# Successive mutations of a minibinder against a DUF5615 domain-containing protein

The target was a DUF5615 domain-containing protein from Chloroflexota.

Target sequence: MKFLADENFNNRIIRGLLRRMDSLDLVRVQDLAIAAAADPTVLAWAAAEERVLLTHDKRTMPYYALSRIDKGELLTGVIVVDPELAIGGVIDDLLIIATCSTADDWVGRIEYLPL

Starting minibinder sequence: MSEVLRRLREALEEGEGLSFEEVARLMRLAIAKLERGSIAKEVLEIILRRYERSDNPDVRFAFVKYARRVLEKAQ

Here is the predicted structure of the unmutated complex.
């Protein structure tokens, strides 16, 4: 499983996740050439890199993800995390996903935590 | 481990035959057999905790599926 963290995805979640699973392939939008890019560009990059997107955006990101599906464009998966959720529970659920899922499981999926 | 995995797979495929307590017991047996400090052991402990805390049968079923996948990868 490969992840892309949306810009402003909570770094405490990322750090806690990598502390538990240091081999996890996770990159952040702000560390890439697509820093500050619009949602459609972030989704296109995630699809090109075969990454599942992690986001706190419950409003516009799901809309653009569905738009990709409607256009027949690849969606490599989106996980929406409410920023008010307890961080420990979010990390637990992401560990389950990273361990128990494959990239194929996430094609065309938009999921909301908690599991 | 093969027997635990077979029992869990049967519960998922047929959708009956094992109670909540029997499934939890199988997960505990599997956890005990997994290597100390492994990600598989850690994740299965998380799955069991979520399974035991949930009142929703659909959520419980989903966690049994995750448990099966962890154990399949650990073989």
């Amino acid at each position: 499983m490969k992840f892309l963290a949306d810009e402003n995805f909570n770094n405490r979640i990322i750090r806690g996740l990598l502390r538990r699973m240091d081999s996890l392939d996770l990159v952040r939008v702000q560390d890439l050439a697509i820093a500050a890019a619009a949602d459609p560009t972030v989704l296109a990059w995630a699809a090109a890199e075969e990454r599942v997107l992690l986001t706190h955006d419950k409003r516009t990101m799901p809309y653009y993800a569905l738009s990709r599906i409607d256009k027949g464009e690849l969606l490599t998966g989106v996980i929406v995390v409410d920023p008010e959720l307890a961080i420990g529970g979010v990390i637990d659920d992401l560990l389950i996903i990273a361990t128990c899922s494959t990239a194929d499981d996430w094609v065309g999926r938009i999921e909301y935590l908690p599991l | 481990m093969s027997e635990v995995l077979r029992r869990l797979r049967e519960a998922l495929e047929e959708g009956e035959g094992l109670s909540f307590e029997e499934v939890a017991r199988l997960m505990r047996l599997a956890i005990a057999k997994l290597e100390r400090g492994s990600i598989a052991k850690e994740v299965l402990e998380i799955i069991l905790r979520r399974y035991e805390r949930s009142d929703n049968p659909d959520v419980r079923f989903a966690f049994v599926k995750y448990a099966r996948r962890v154990l399949e990868k650990a073989q």

All structures and outcomes here are computed predictions, untested by experiment.

## Trial 1

Mutating the binder from I to N at position 46 (helix 3) and V to I at position 70 (helix 4) lowered its rank. I46 had rested against the target's D92 and I96, whereas polar N46 touched only D92. I70 added the target's T99 to an existing contact with C100, and binder F63 reached target L115, but these gains probably could not offset exposing hydrophobic I96. The starting design remained the baseline.

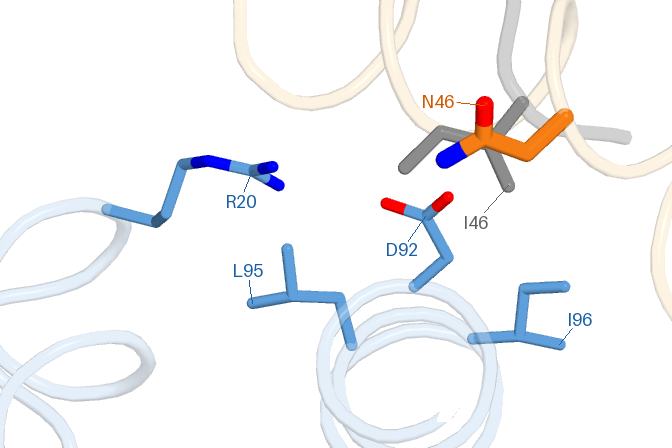
I to N at position 46 near target D92 and I96, with the old side chain gray, the new one orange and target residues blue. Each close-up shows one of several predicted models, with close polar atoms joined by dashes; only those that persist from model to model count as bonds in the text.

## Trial 2

S to G at position 38 and I to E at position 39 gave a design inferior by the score. Loop position 38 had no lasting target contact in either form. On helix 3, I39 had grazed the target's R20, L95 and T99, while E39 lay against M21. A carboxylate may suit that largely nonpolar patch poorly, although glycine could also have loosened the loop.

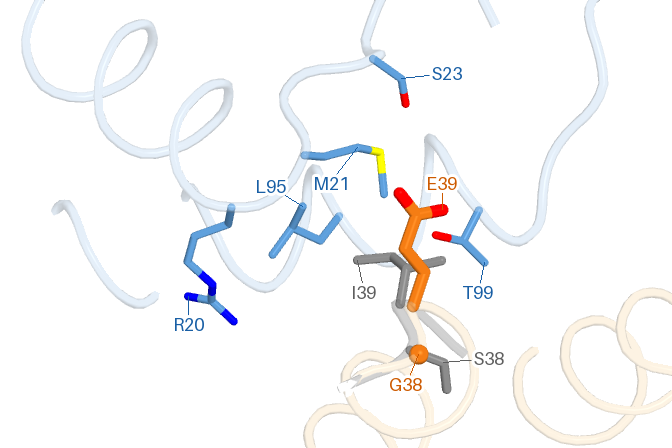
S to G at position 38 and I to E at position 39, near target R20, M21 and L95.

## Trial 3

With F to I at position 63, Y to L at position 66 and R to L at position 69, all on helix 4, predicted affinity fell sharply. Position 63 lost the target's I96, and position 66 gave up I96 and L115, keeping only C100. L69 merely brushed C100, forfeiting arginine's hydrogen bond to that backbone and its salt bridge with target D105. On helix 3, I47 and R50 lost contacts too. The shorter aliphatic side chains apparently supplied neither the reach nor the charge required.

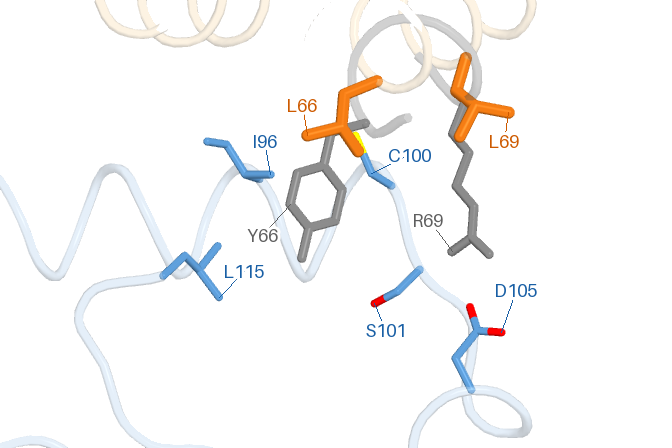
Y to L at position 66 and R to L at position 69, near target I96, C100 and D105.

## Trial 4

A design carrying I to L at position 39 and R to K at position 50 scored above the baseline. L39 settled against the target's M21, a plausible hydrophobic match. K50 preserved the salt bridge with target D93 and lay against L115 instead of hydrogen bonding to its backbone. Binder F63 also gained L115, while Y66 lost it. Either mutation could have been responsible, and both entered the new baseline.

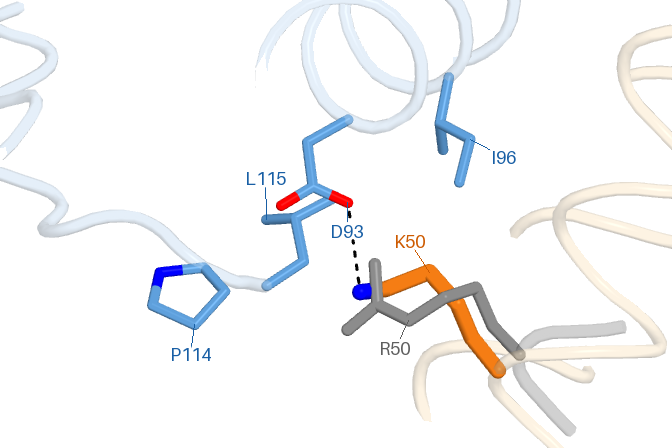
R to K at position 50, near target D93, I96 and L115.

## Trial 5

L to V at position 39, E to D at position 42 and V to G at position 43 were together predicted to be severely damaging. No reliable binding pose emerged. In the baseline, L39 met the target's M21, E42 formed a salt bridge with R20, and V43 covered L95, I96 and T99. Shortening all three probably hollowed out this face of helix 3, which glycine might also have destabilized.

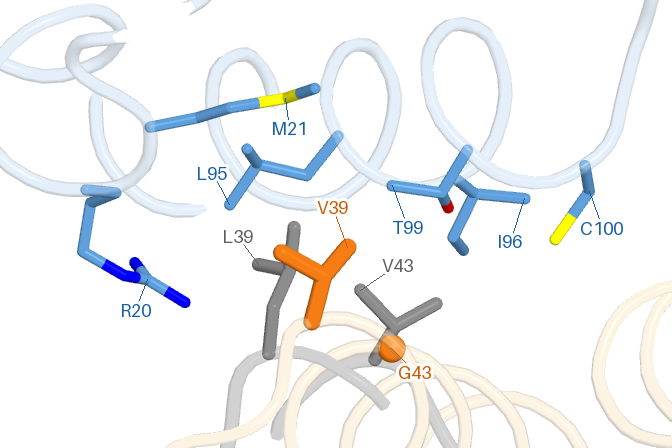
L to V at position 39 and V to G at position 43, near target M21, L95 and I96.

## Trial 6

The combination of L to Y at position 39, E to D at position 42 and K to E at position 50 ranked far lower. The binder could not be placed with confidence, so any explanation is inferred from baseline contacts. E50 would have faced the target's D93 with a like charge, D42 may have fallen short of R20, and Y39 may have crowded M21.

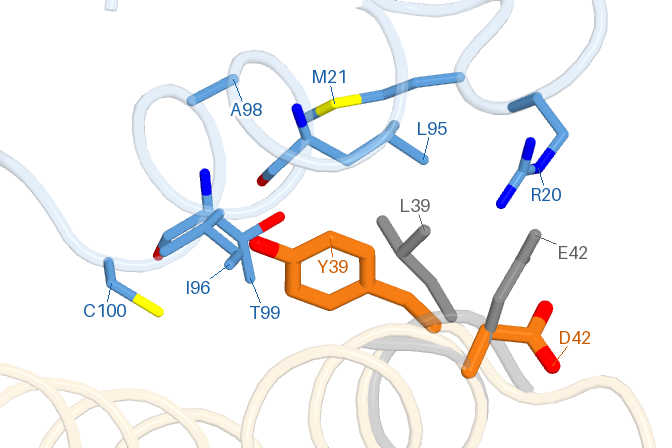
L to Y at position 39 and E to D at position 42, overlaid on the earlier pose near target R20 and M21.

## Trial 7

Changing I to D at position 47, R to F at position 69 and K to F at position 73 scored far below the baseline. The complex had no dependable geometry. Aspartate would have put a charge where I47 touched the target's hydrophobic I96. Neither phenylalanine could reproduce the polar contacts it replaced: those of R69 with the target's D105 and C100 backbone, and of K73 with the T99 backbone.

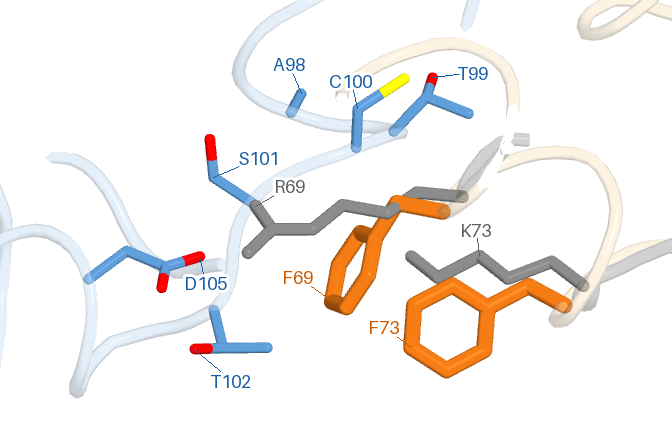
R to F at position 69 and K to F at position 73, overlaid on the earlier pose near target T99, C100 and D105.

## Trial 8

Predicted affinity fell steeply after E to R at position 42, I to V at position 46 and V to A at position 70. The docking arrangement became uncertain. R42 would have turned the attraction to the target's R20 into repulsion, and V46 offered less bulk against D92 and I96. V70 had only skimmed the target's T99 and C100, making its replacement a less likely cause.

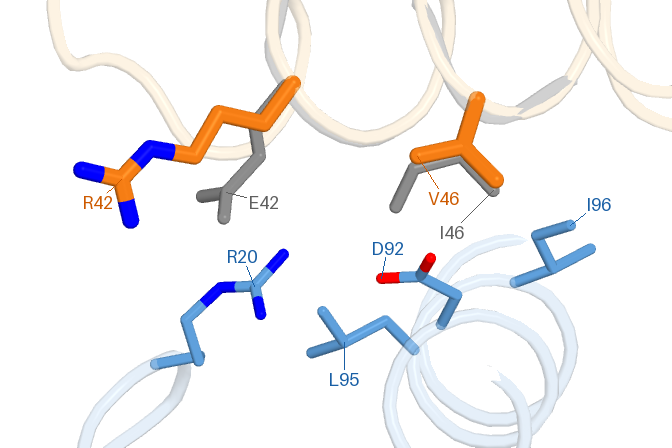
E to R at position 42 and I to V at position 46, overlaid on the earlier pose near target R20, D92 and I96.

## Trial 9

The variant with L to F at position 39, E to A at position 42 and R to H at position 69 was greatly inferior by the score. The binder shifted, and none of the new residues held a stable target contact. Binder V43 also left the target's I96, and K73 lost its hydrogen bond to the T99 backbone. Removing the salt bridges to target R20 and D105 together may have released both helices.

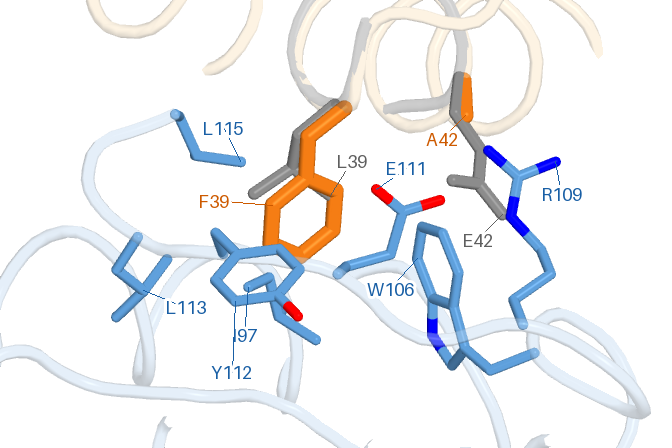
L to F at position 39 and E to A at position 42, with the old binder overlaid on the new pose near target W106, R109 and L115.

## Trial 10

E to K at position 42, paired with I to E at position 47, ranked much lower. No convincing pose was found. Although the two mutations differed from earlier ones, the likely problems recurred: a positive charge opposite the target's R20, and a carboxylate in place of hydrophobic contact with I96.

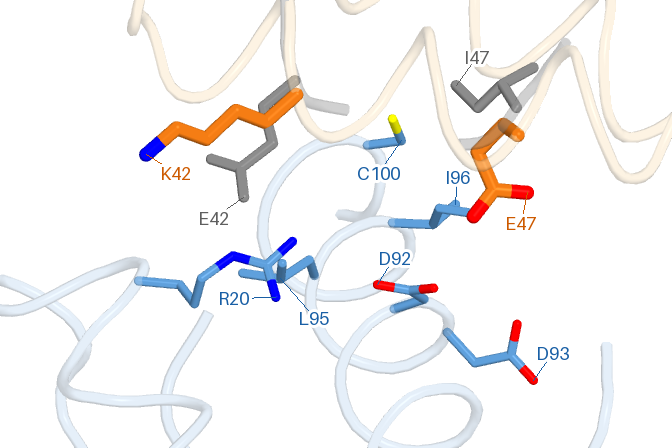
E to K at position 42 and I to E at position 47, overlaid on the earlier pose near target R20 and I96.

## Trial 11

Introducing V to I at position 43, K to R at position 50 and R to E at position 69 was predicted to be highly damaging. Despite its extra carbon, I43 lost the target's I96, retaining L95 and T99. R50 kept the bridge to target D93 and restored the hydrogen bond to the L115 backbone. E69 still touched target C100 but lost the backbone hydrogen bond and the D105 bridge, making this charge reversal the leading suspect.

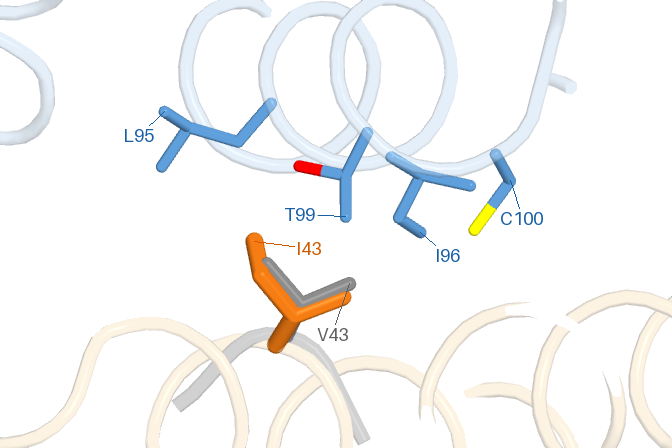
V to I at position 43, near target L95, I96 and T99.

## Trial 12

After L to R at position 39, E to D at position 42 and R to N at position 49, the design scored below the baseline. R39 lay against the target's M21 and T99, but neither D42 nor N49 maintained a contact, so helix 3 lost its bridges to target R20 and D92. Aspartate's failure to pair suggested that position 42 needed length as well as negative charge.

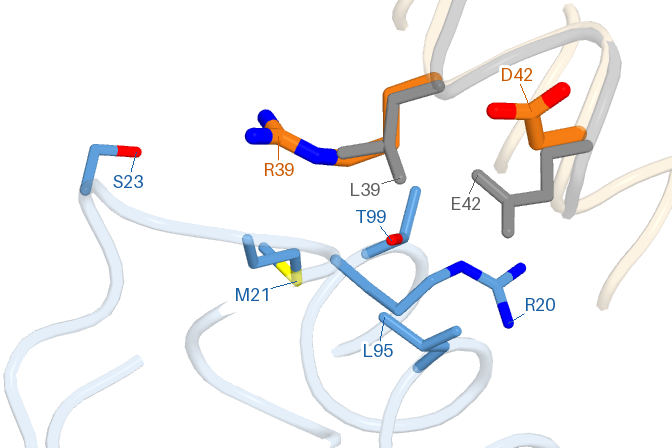
L to R at position 39 and E to D at position 42, near target R20, M21 and T99.

## Trial 13

E to L at position 42, F to Y at position 63 and Y to F at position 66 left the design far inferior by the score. The binder adopted a different pose, with L42 against the target's W106, R109 and E111 rather than R20. Position 63 moved from target L115 to C100, and position 66 traded I96 for T99 while keeping C100. Preserving both aromatic rings did not preserve the orientation, perhaps because the R20 salt bridge was gone.

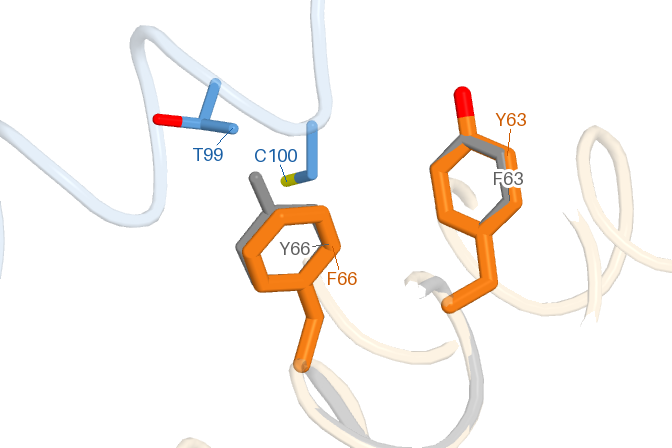
F to Y at position 63 and Y to F at position 66, with the old binder overlaid on the new pose near target T99 and C100.

## Trial 14

Predicted affinity rose with E to R at position 52, S to T at position 54 and V to G at position 70. Positions 52 (helix 3) and 54 (a loop) made no persistent target contact before or after, and G70, like valine, only grazed the target's T99 and C100.

The differences lay elsewhere. Binder Y66 regained target L115 and hydrogen bonded to R109, K73 bonded to the target's S101 backbone, and R69 lost its bond to the C100 backbone. Glycine may have let helix 4 settle differently, but the mutated residues' own contacts did not explain the gain. All three mutations joined the baseline.

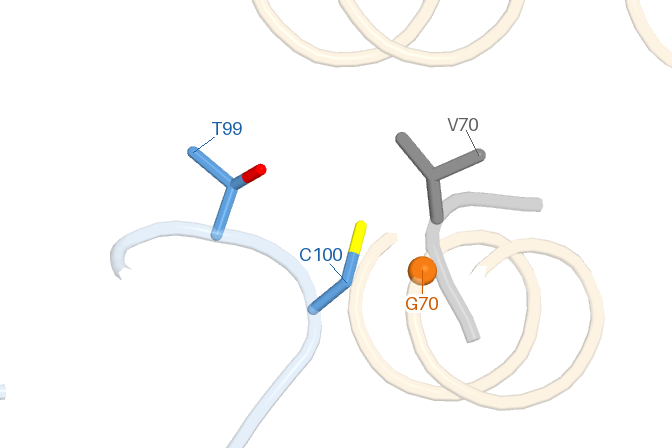
V to G at position 70, near target T99 and C100.

## Trial 15

Substituting V to I at position 43, R to L at position 49 and R to F at position 69 produced a large drop in rank. I43 again lost the target's I96, and L49 abandoned D92. F69 spread across target T99, C100, S101 and T102 but could not pair with D105. The new hydrogen bonds from binder Y66 and K73 also disappeared. Broader packing seemingly did not compensate for the missing polar contacts.

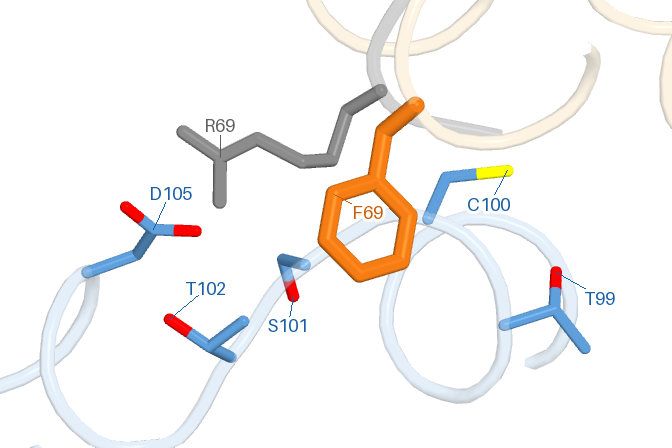
R to F at position 69, near target C100, T102 and D105.

## Trial 16

The set of L to F at position 39, R to A at position 69 and K to L at position 73 scored far below the baseline. Its placement on the target was unresolved. Helix 4 could no longer make the bridge to target D105 or lysine's hydrogen bond to the S101 backbone, and F39 may have fitted poorly against M21 and T99.

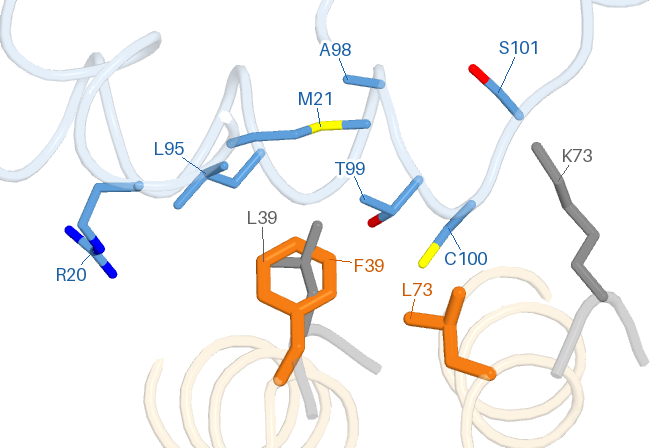
L to F at position 39 and K to L at position 73, near target M21, T99 and S101.

## Trial 17

R to Y at position 68, R to K at position 69 and K to M at position 73 were jointly predicted to be advantageous. Position 68, also on helix 4, stayed out of regular contact with the target. K69 retained both the contact with target C100 and the D105 bridge. M73 gave up a hydrogen bond but extended its packing from the target's T99 to C100, S101 and T102. Flexible methionine may have followed this surface well, though its contribution was not isolated. This design became the baseline.

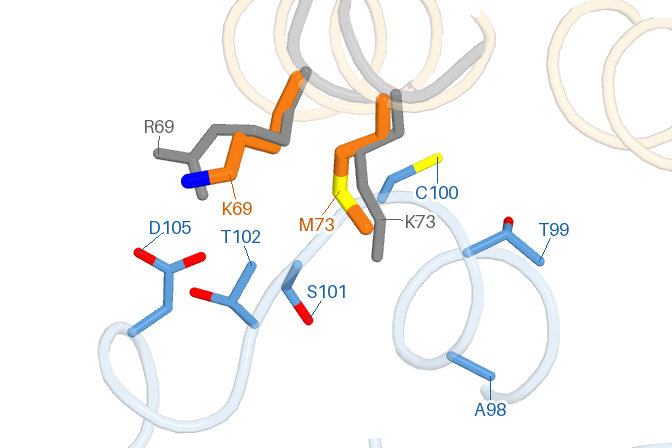
R to K at position 69 and K to M at position 73, near target T99, C100, S101 and D105.

## Trial 18

With K to T at position 50 and K to E at position 69, the design ranked far lower. No trustworthy pose remained. Both lysines had paired with target aspartates: neutral T50 could not form the bridge to D93, and E69 would be expected to repel D105.

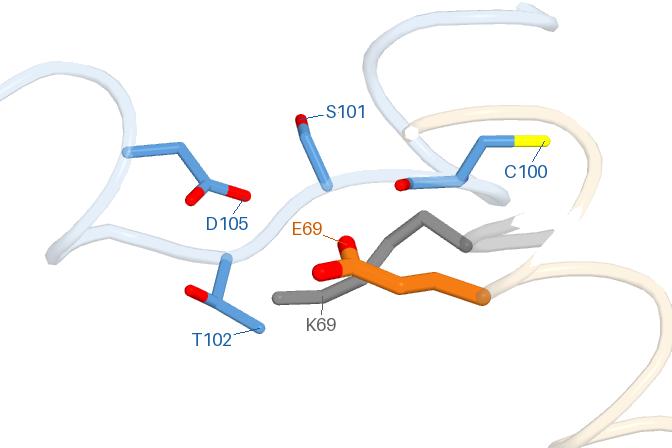
K to E at position 69, near target C100 and D105.

## Trial 19

Mutation of E to D at position 42, F to M at position 63 and Y to I at position 66 was predicted to be very damaging. D42 again missed the target's R20. M63 kept target L115, but I66 retained only C100, losing I96, L115 and the hydrogen bond to R109. Binder K69 also lost target C100. New contacts from V43 to target T99 and K50 to target I96 apparently made up little of the loss.

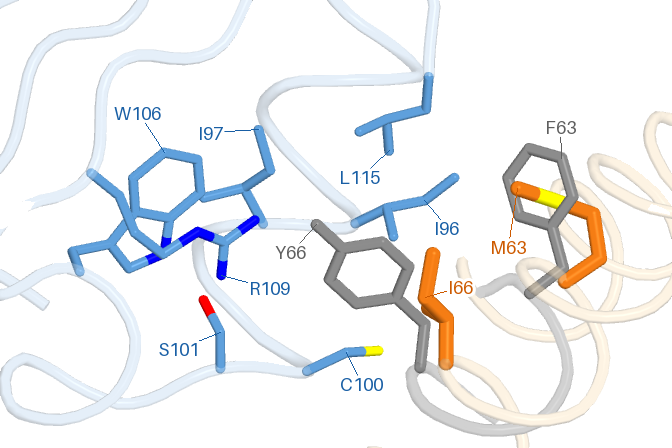
F to M at position 63 and Y to I at position 66, near target I96, R109 and L115.

## The final design and the target's preferences

The best design, from trial 17, ranked far above the start and had a confidently predicted interface. It carried the mutations of trials 4, 14 and 17.

Final sequence: MSEVLRRLREALEEGEGLSFEEVARLMRLAIAKLERGSLAKEVLEIILRKYRRTDNPDVRFAFVKYAYKGLEMAQ

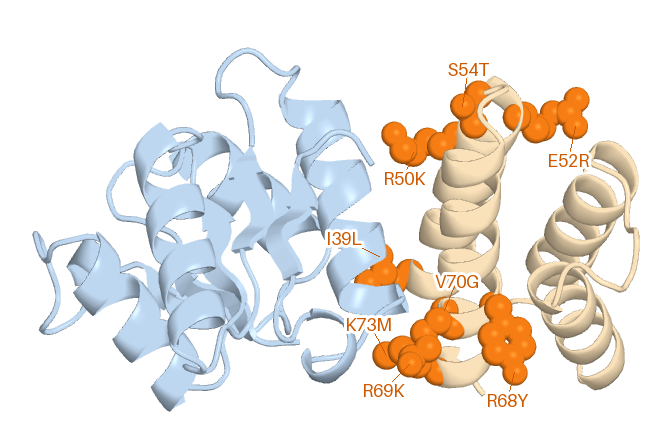
The final complex, with the target pale blue, the binder pale orange and side chains differing from the start as orange spheres.

The predictions favored a hydrophobic center surrounded by complementary charges. Binder V43, I46 and I47 covered the target's I96, with V43 also reaching L95, while L39 met M21 and T99. F63 and Y66 lay against target L115, and the tyrosine also touched I96 and C100 and hydrogen bonded to R109. Methionine at position 73 spanned target T99 to T102, and glycine was accommodated at position 70.

Around this center, the favored designs had glutamate at position 42 for target R20, arginine at 49 for D92, and lysine at 50 and 69 for D93 and D105, with arginine also able to form those last two bridges. Because mutations always came in groups, these individual preferences remain inferences. The predictions argued against removing or reversing those charges, shortening E42, resizing V43, placing polar residues at 46 or 47, and replacing Y66 with an aliphatic side chain.